# Designing a minibinder for human butyrophilin subfamily 1 member A1

Target, the Ig-like V-type domain: PHISMQVQENGEICLECTSVGWYPEPQVQWRTSKGEKFPSTSESRNPDEEGLFTVAASVIIRDTSAKNVSCYIQNLLLGQEKKVEIS

Starting binder: SEIEEVIDELEKKLRKVKDRADDDIIEALENILAILKKLKDDDDGEGDENAEERRDAIKIGRKLIPKIEKALS

Co-folded model of the target and the binder:
Amino acid sequence: PHISMQVQENGEICLECTSVGWYPEPQVQWRTSKGEKFPSTSESRNPDEEGLFTVAASVIIRDTSAKNVSCYIQNLLLGQEKKVEIS
Amino acid sequence: SEIEEVIDELEKKLRKVKDRADDDIIEALENILAILKKLKDDDDGEGDENAEERRDAIKIGRKLIPKIEKALS
């Protein structure tokens, strides 16, 4: 999985989390370092021609705590997840 | 078995591309391998709630093999 950060013109921070090659369709969850969960501002999940899903999710954050946010991509069939955080 | 053959072939491809392929290709290979291995282990003679997913995952893996070979050529 990949995560990126972009500072918007109004000073807000957009985080985007992307990941490819999922089966079945994954779920995305955003969490702070303290474990607080919050929803995506936008999400997309699209199958490719092989049937693997590509997920993209974003959030808009108004403060400097963006570096303390991680994206979790969850495989519900395996009961497993992958974490990606800003480095 | 069919699922073991697909797993073996995908692992061979992963070893060949691990240091040179795009991270997205590597991630897709690692993800489908994890699914195939889980579904292989779950096929242990119990009523098989995952048979459709197992067949779909095998089909996905088989479609990936020639795509990876083309990218390596």

All structures and effects described here are computed predictions, not measurements, and real binding may differ.

## The central patch and the E50 loop

Q: Binder I32, in helix 2, only grazes target G21 and L52. If we mutate I to L at position 32, should we expect improvement?

A: No, expect little change. L32 makes no lasting contact. Binder A28, A34 and I35 gain packing, while E27 and N31 lose contacts, so the shifts may cancel. The starting design remains the running best.

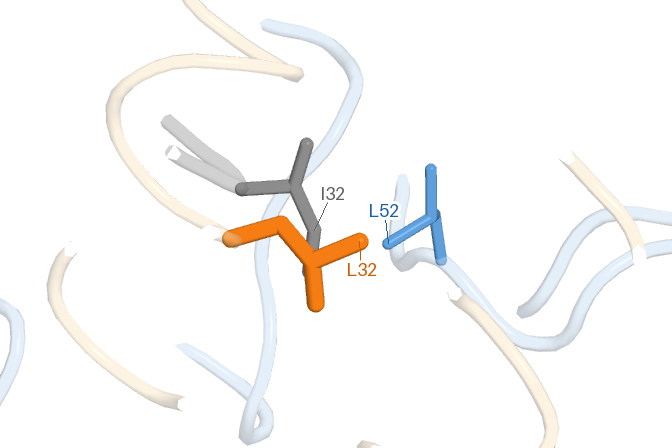
I to L at position 32 near target L52, with the old side chain gray, the new one orange and target residues blue. Throughout, dashed lines are the polar contacts of just the one model drawn; the description keeps to bonds found in a majority of the models.

Q: Binder K70, in helix 3, has no stable target contact. Is K to R at position 70 tolerated?

A: Yes, with predicted affinity about the same. Arginine keeps the charge and does not engage the target either. K70 stays.

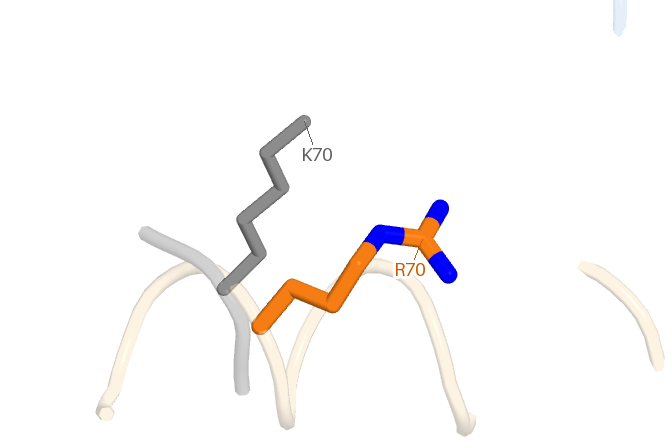
K to R at position 70, with no target residue close enough to draw.

Q: Binder K67, in helix 3, rests against target E50 and forms a salt bridge with it. Could K to D at position 67 cost some grip?

A: Yes, the predicted grip loosens. D67 puts a negative charge beside the negative E50, probably turning attraction into repulsion. We keep K67.

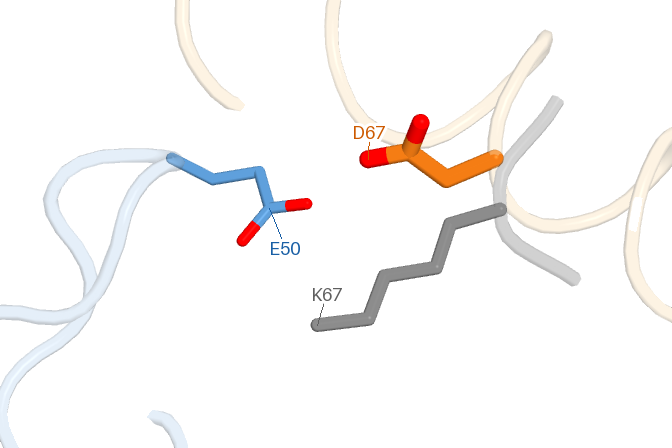
K to D at position 67, beside target E50.

Q: One turn earlier, binder K63 also lies against target E50. Is K to R at position 63 predicted to strengthen or weaken binding?

A: Neither; predicted binding holds level. R63 keeps the packing and adds a hydrogen bond to the backbone of E50, perhaps worth little where water competes for it. K63 stays.

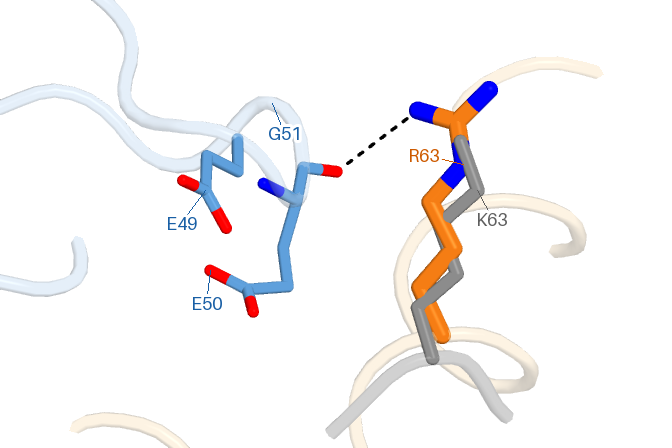
K to R at position 63, with target E49, E50 and G51.

Q: Binder I60, in helix 3, nestles against target Y23, G51 and L52. Should we expect I to F at position 60 to improve the binder?

A: No, expect a steep decline. The prediction no longer settles on a reliable binding arrangement, so new contacts cannot be read. A rigid aromatic ring is probably too bulky for the space isoleucine fills. I60 stays.

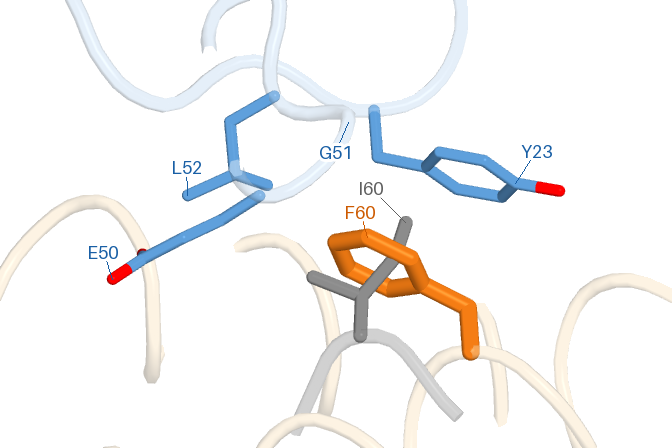
I to F at position 60, among target Y23, E50, G51 and L52.

## The rim near H2

Q: Binder D23, in helix 2, just brushes target H2. Is D to N at position 23 tolerated?

A: Yes, predicted affinity hardly moves. N23 finds no regular partner, and neighbouring binder D24 loses its hydrogen bond to H2, suggesting that this edge contributes little. D23 stays.

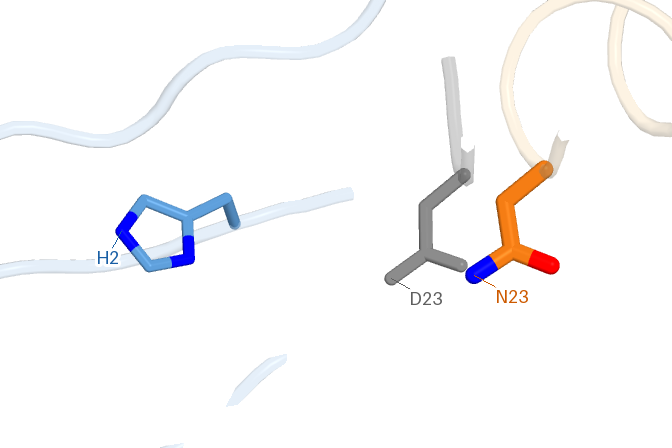
D to N at position 23, near target H2.

## Around Y23 and the L77–L78 loop

Q: Binder E53, in helix 3, makes only glancing contact with target Y23 and L77. Could E to L at position 53 cost some grip?

A: No, the predicted grip tightens. L53 packs against target Y23 and P24, whose rings likely suit a hydrocarbon side chain better than a carboxylate that needs water. The gain comes although binder D24 lets go of target H2, and binder E27 of target P1 and S19. This becomes the running best.

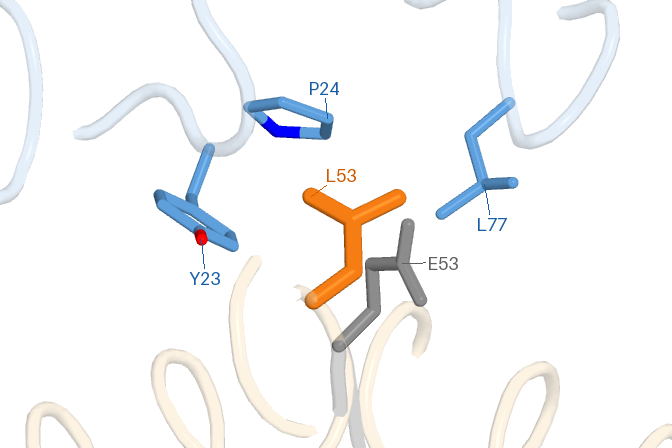
E to L at position 53, with target Y23, P24 and L77.

Q: Binder I35, in helix 2, now sits against target Y23, L77 and L78. Should I to N at position 35 strengthen or weaken binding?

A: It is predicted to weaken it. N35 hydrogen-bonds to target Q80 and the backbone of Y23, but of the old packing partners keeps only L78. Binder E27 changes partners, and N31 loses a bond to the target G21 backbone. The new hydrogen bonds probably cannot repay the lost hydrophobic contact, and the mutation is dropped.

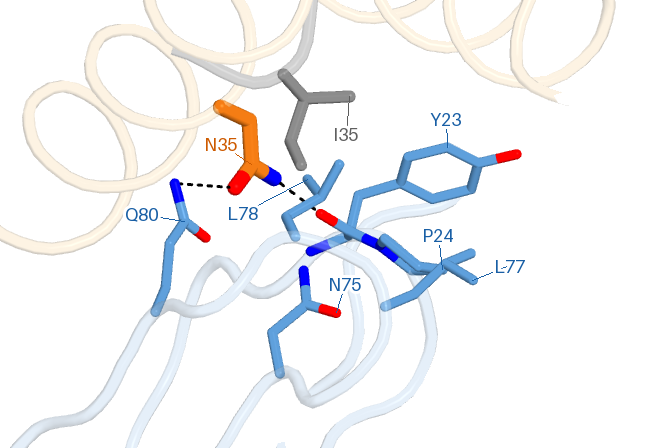
I to N at position 35, with target Y23, P24, N75, L77, L78 and Q80.

Q: Binder A57, in helix 3, touches target Y23. If we introduce A to M at position 57, should we expect improvement?

A: No, expect a large decline. M57 still meets Y23, but the binder shifts on the target, and its I35 loses both Y23 and L77 as other contacts rearrange. The longer side chain seems to push the surfaces out of register. We keep A57.

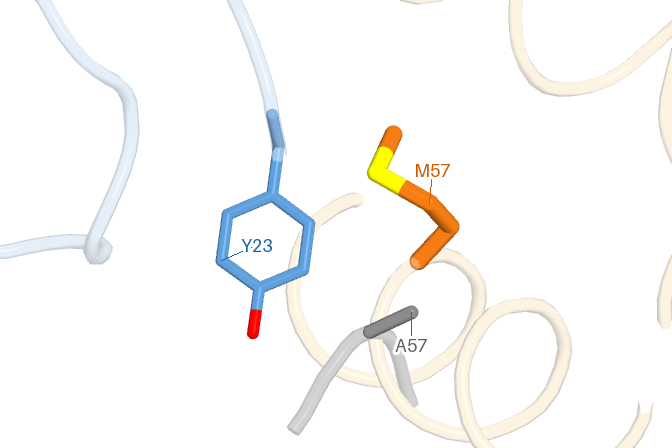
A to M at position 57, against target Y23.

Q: Back at binder I35, with its target partners Y23, L77 and L78, is I to V at position 35 tolerated?

A: Yes, and predicted affinity even improves. V35 keeps the same partners, binder A28 now packs against target G21, and binder N31 gains hydrogen bonds to target N75 and the Y23 backbone. Removing one carbon while staying hydrophobic may let helix 2 settle closer. This is the new running best.

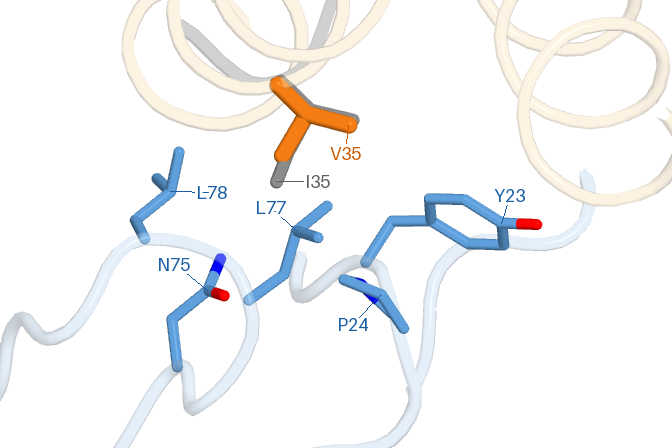
I to V at position 35, with target Y23, P24, N75, L77 and L78.

Q: In helix 2, binder A28 touches target G21; N31 bonds to target N75 and the G21 and Y23 backbone; A34 touches target L78; and V35 meets target Y23, L77 and L78. Could combining A to S at position 28, N to Q at 31, A to V at 34 and V to I at 35 cost some grip?

A: Yes, the predicted grip loosens greatly. S28 only skims the target. Q31 lies against target W22 but keeps only the bond to Y23. V34 holds L78, I35 misses L77, and binder L39, L53 and A57 each lose packing. Every replacement is larger, so crowding is plausible, but no single mutation can be blamed for the whole fall. None is kept.

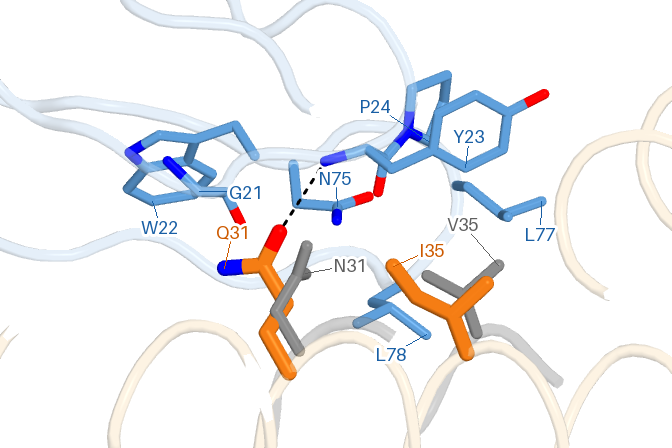
V to I at position 35 and N to Q at position 31, with target G21, W22, Y23, P24, N75, L77 and L78.

Q: Binder D56, in helix 3, now scarcely reaches target Y23. Is D to E at position 56 predicted to strengthen or weaken binding?

A: Neither, in the prediction. E56 has the same charge and the same marginal contact, so its extra length apparently finds no use. D56 stays.

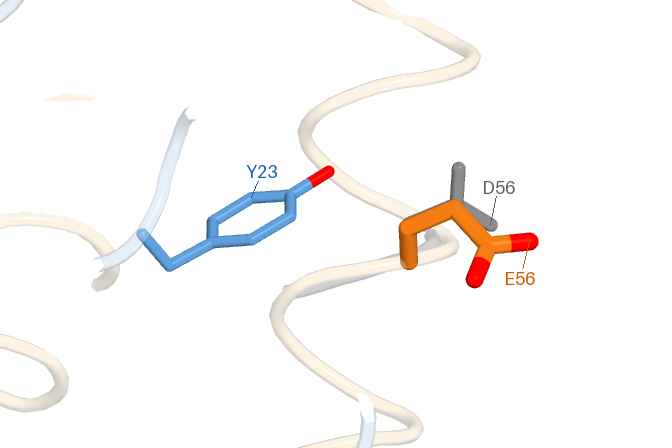
D to E at position 56, near target Y23.

Q: Binder K59, in helix 3, has no consistent target partner. Would K to R at position 59 improve the binder?

A: No, expect no meaningful change. R59 finds no partner either, so the target probably senses little difference. K59 stays.

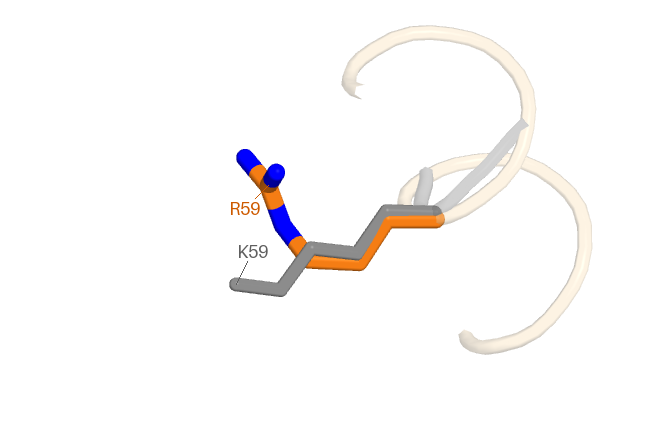
K to R at position 59, with no target residue within drawing range.

Q: Returning to binder A57, which touches target Y23, is A to S at position 57 tolerated?

A: Yes, with predicted affinity essentially unchanged. S57 still packs against Y23. Set beside methionine, this suggests that size matters more here than polarity. A57 stays.

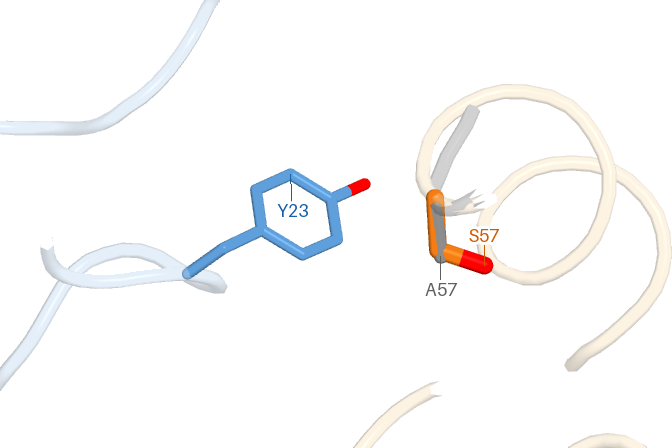
A to S at position 57, against target Y23.

## Helix 2 near W22, and helix 1

Q: Binder D8, in helix 1, makes no lasting target contact. In helix 2, E27 forms a salt bridge with target K82, I32 touches target Y23, and A34 touches target L78. Could combining D to V at position 8, E to L at 27, I to L at 32 and A to G at 34 cost some grip?

A: No, the predicted grip tightens. L27 trades the salt bridge for packing against target P1 and W22. L32 keeps Y23, G34 hardly reaches L78, and V8 stays clear of the target. Binder N31 loses its bonds to target G21 and N75. The new hydrophobic contact is a plausible cause, but this round cannot separate the mutations, and L32 alone made little difference on the starting design. All four enter the running best.

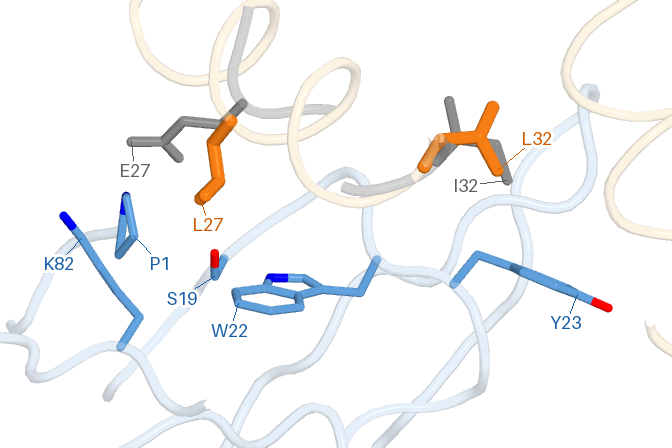
E to L at position 27 and I to L at position 32, with target P1, S19, W22, Y23 and K82.

Q: Binder K12, in helix 1, does not engage the target. Should K to R at position 12 strengthen or weaken binding?

A: Neither; predicted binding stays about the same. R12 also makes no contact, which likely explains why. K12 stays.

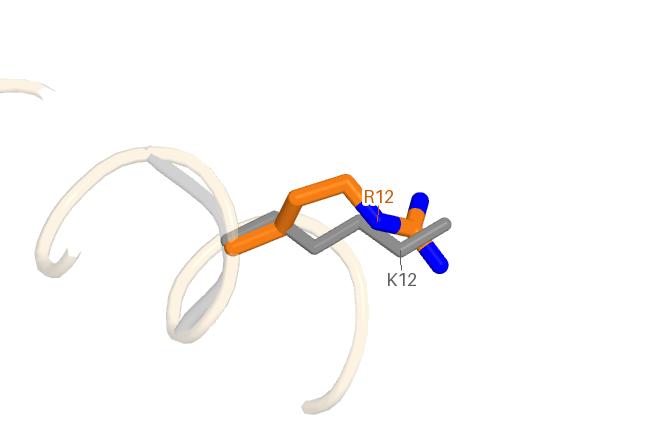
K to R at position 12, with no target residue near enough to show.

## What this target wants

The best design overall: SEIEEVIVELEKKLRKVKDRADDDIILALENLLGVLKKLKDDDDGEGDENAELRRDAIKIGRKLIPKIEKALS

It carries V8, L27, L32, G34, V35 and L53. It is predicted to bind far better than the start, through a confidently modelled interface.

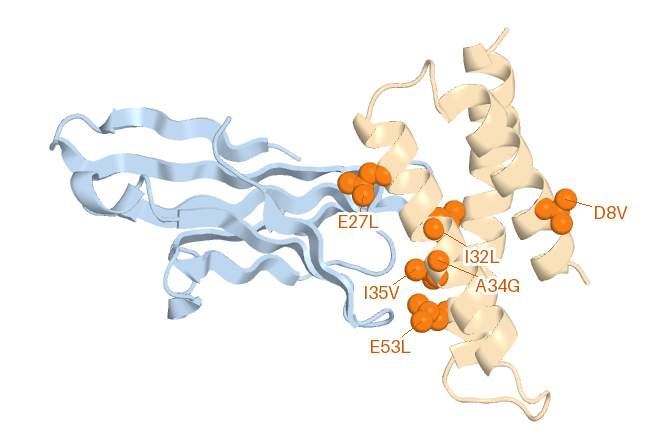
The whole final complex, with the target pale blue, the binder pale orange and side chains that differ from the start as orange spheres.

The predictions favor a close, hydrophobic fit around target Y23, made by binder L32, V35, L53, A57 and I60, while binder N31 hydrogen-bonds to its backbone. Position 53 prefers leucine to glutamate, 35 prefers valine to isoleucine, 57 needs a small side chain, and 60 is well served by isoleucine.

Around that core, binder K38 and L39 cover the target's L77–L78 loop, and binder L64 meets target L52. Binder L27 covers target P1 and W22, though its benefit was never isolated. Target E50 favors a positive partner at binder position 67, with lysine or arginine alongside at 63.

The predictions argue against bulk at binder positions 57 and 60, a polar amide at 35, a negative charge at 67, and enlarging several helix 2 contact residues at once. Conservative swaps at the rim or away from the target are expected to achieve little.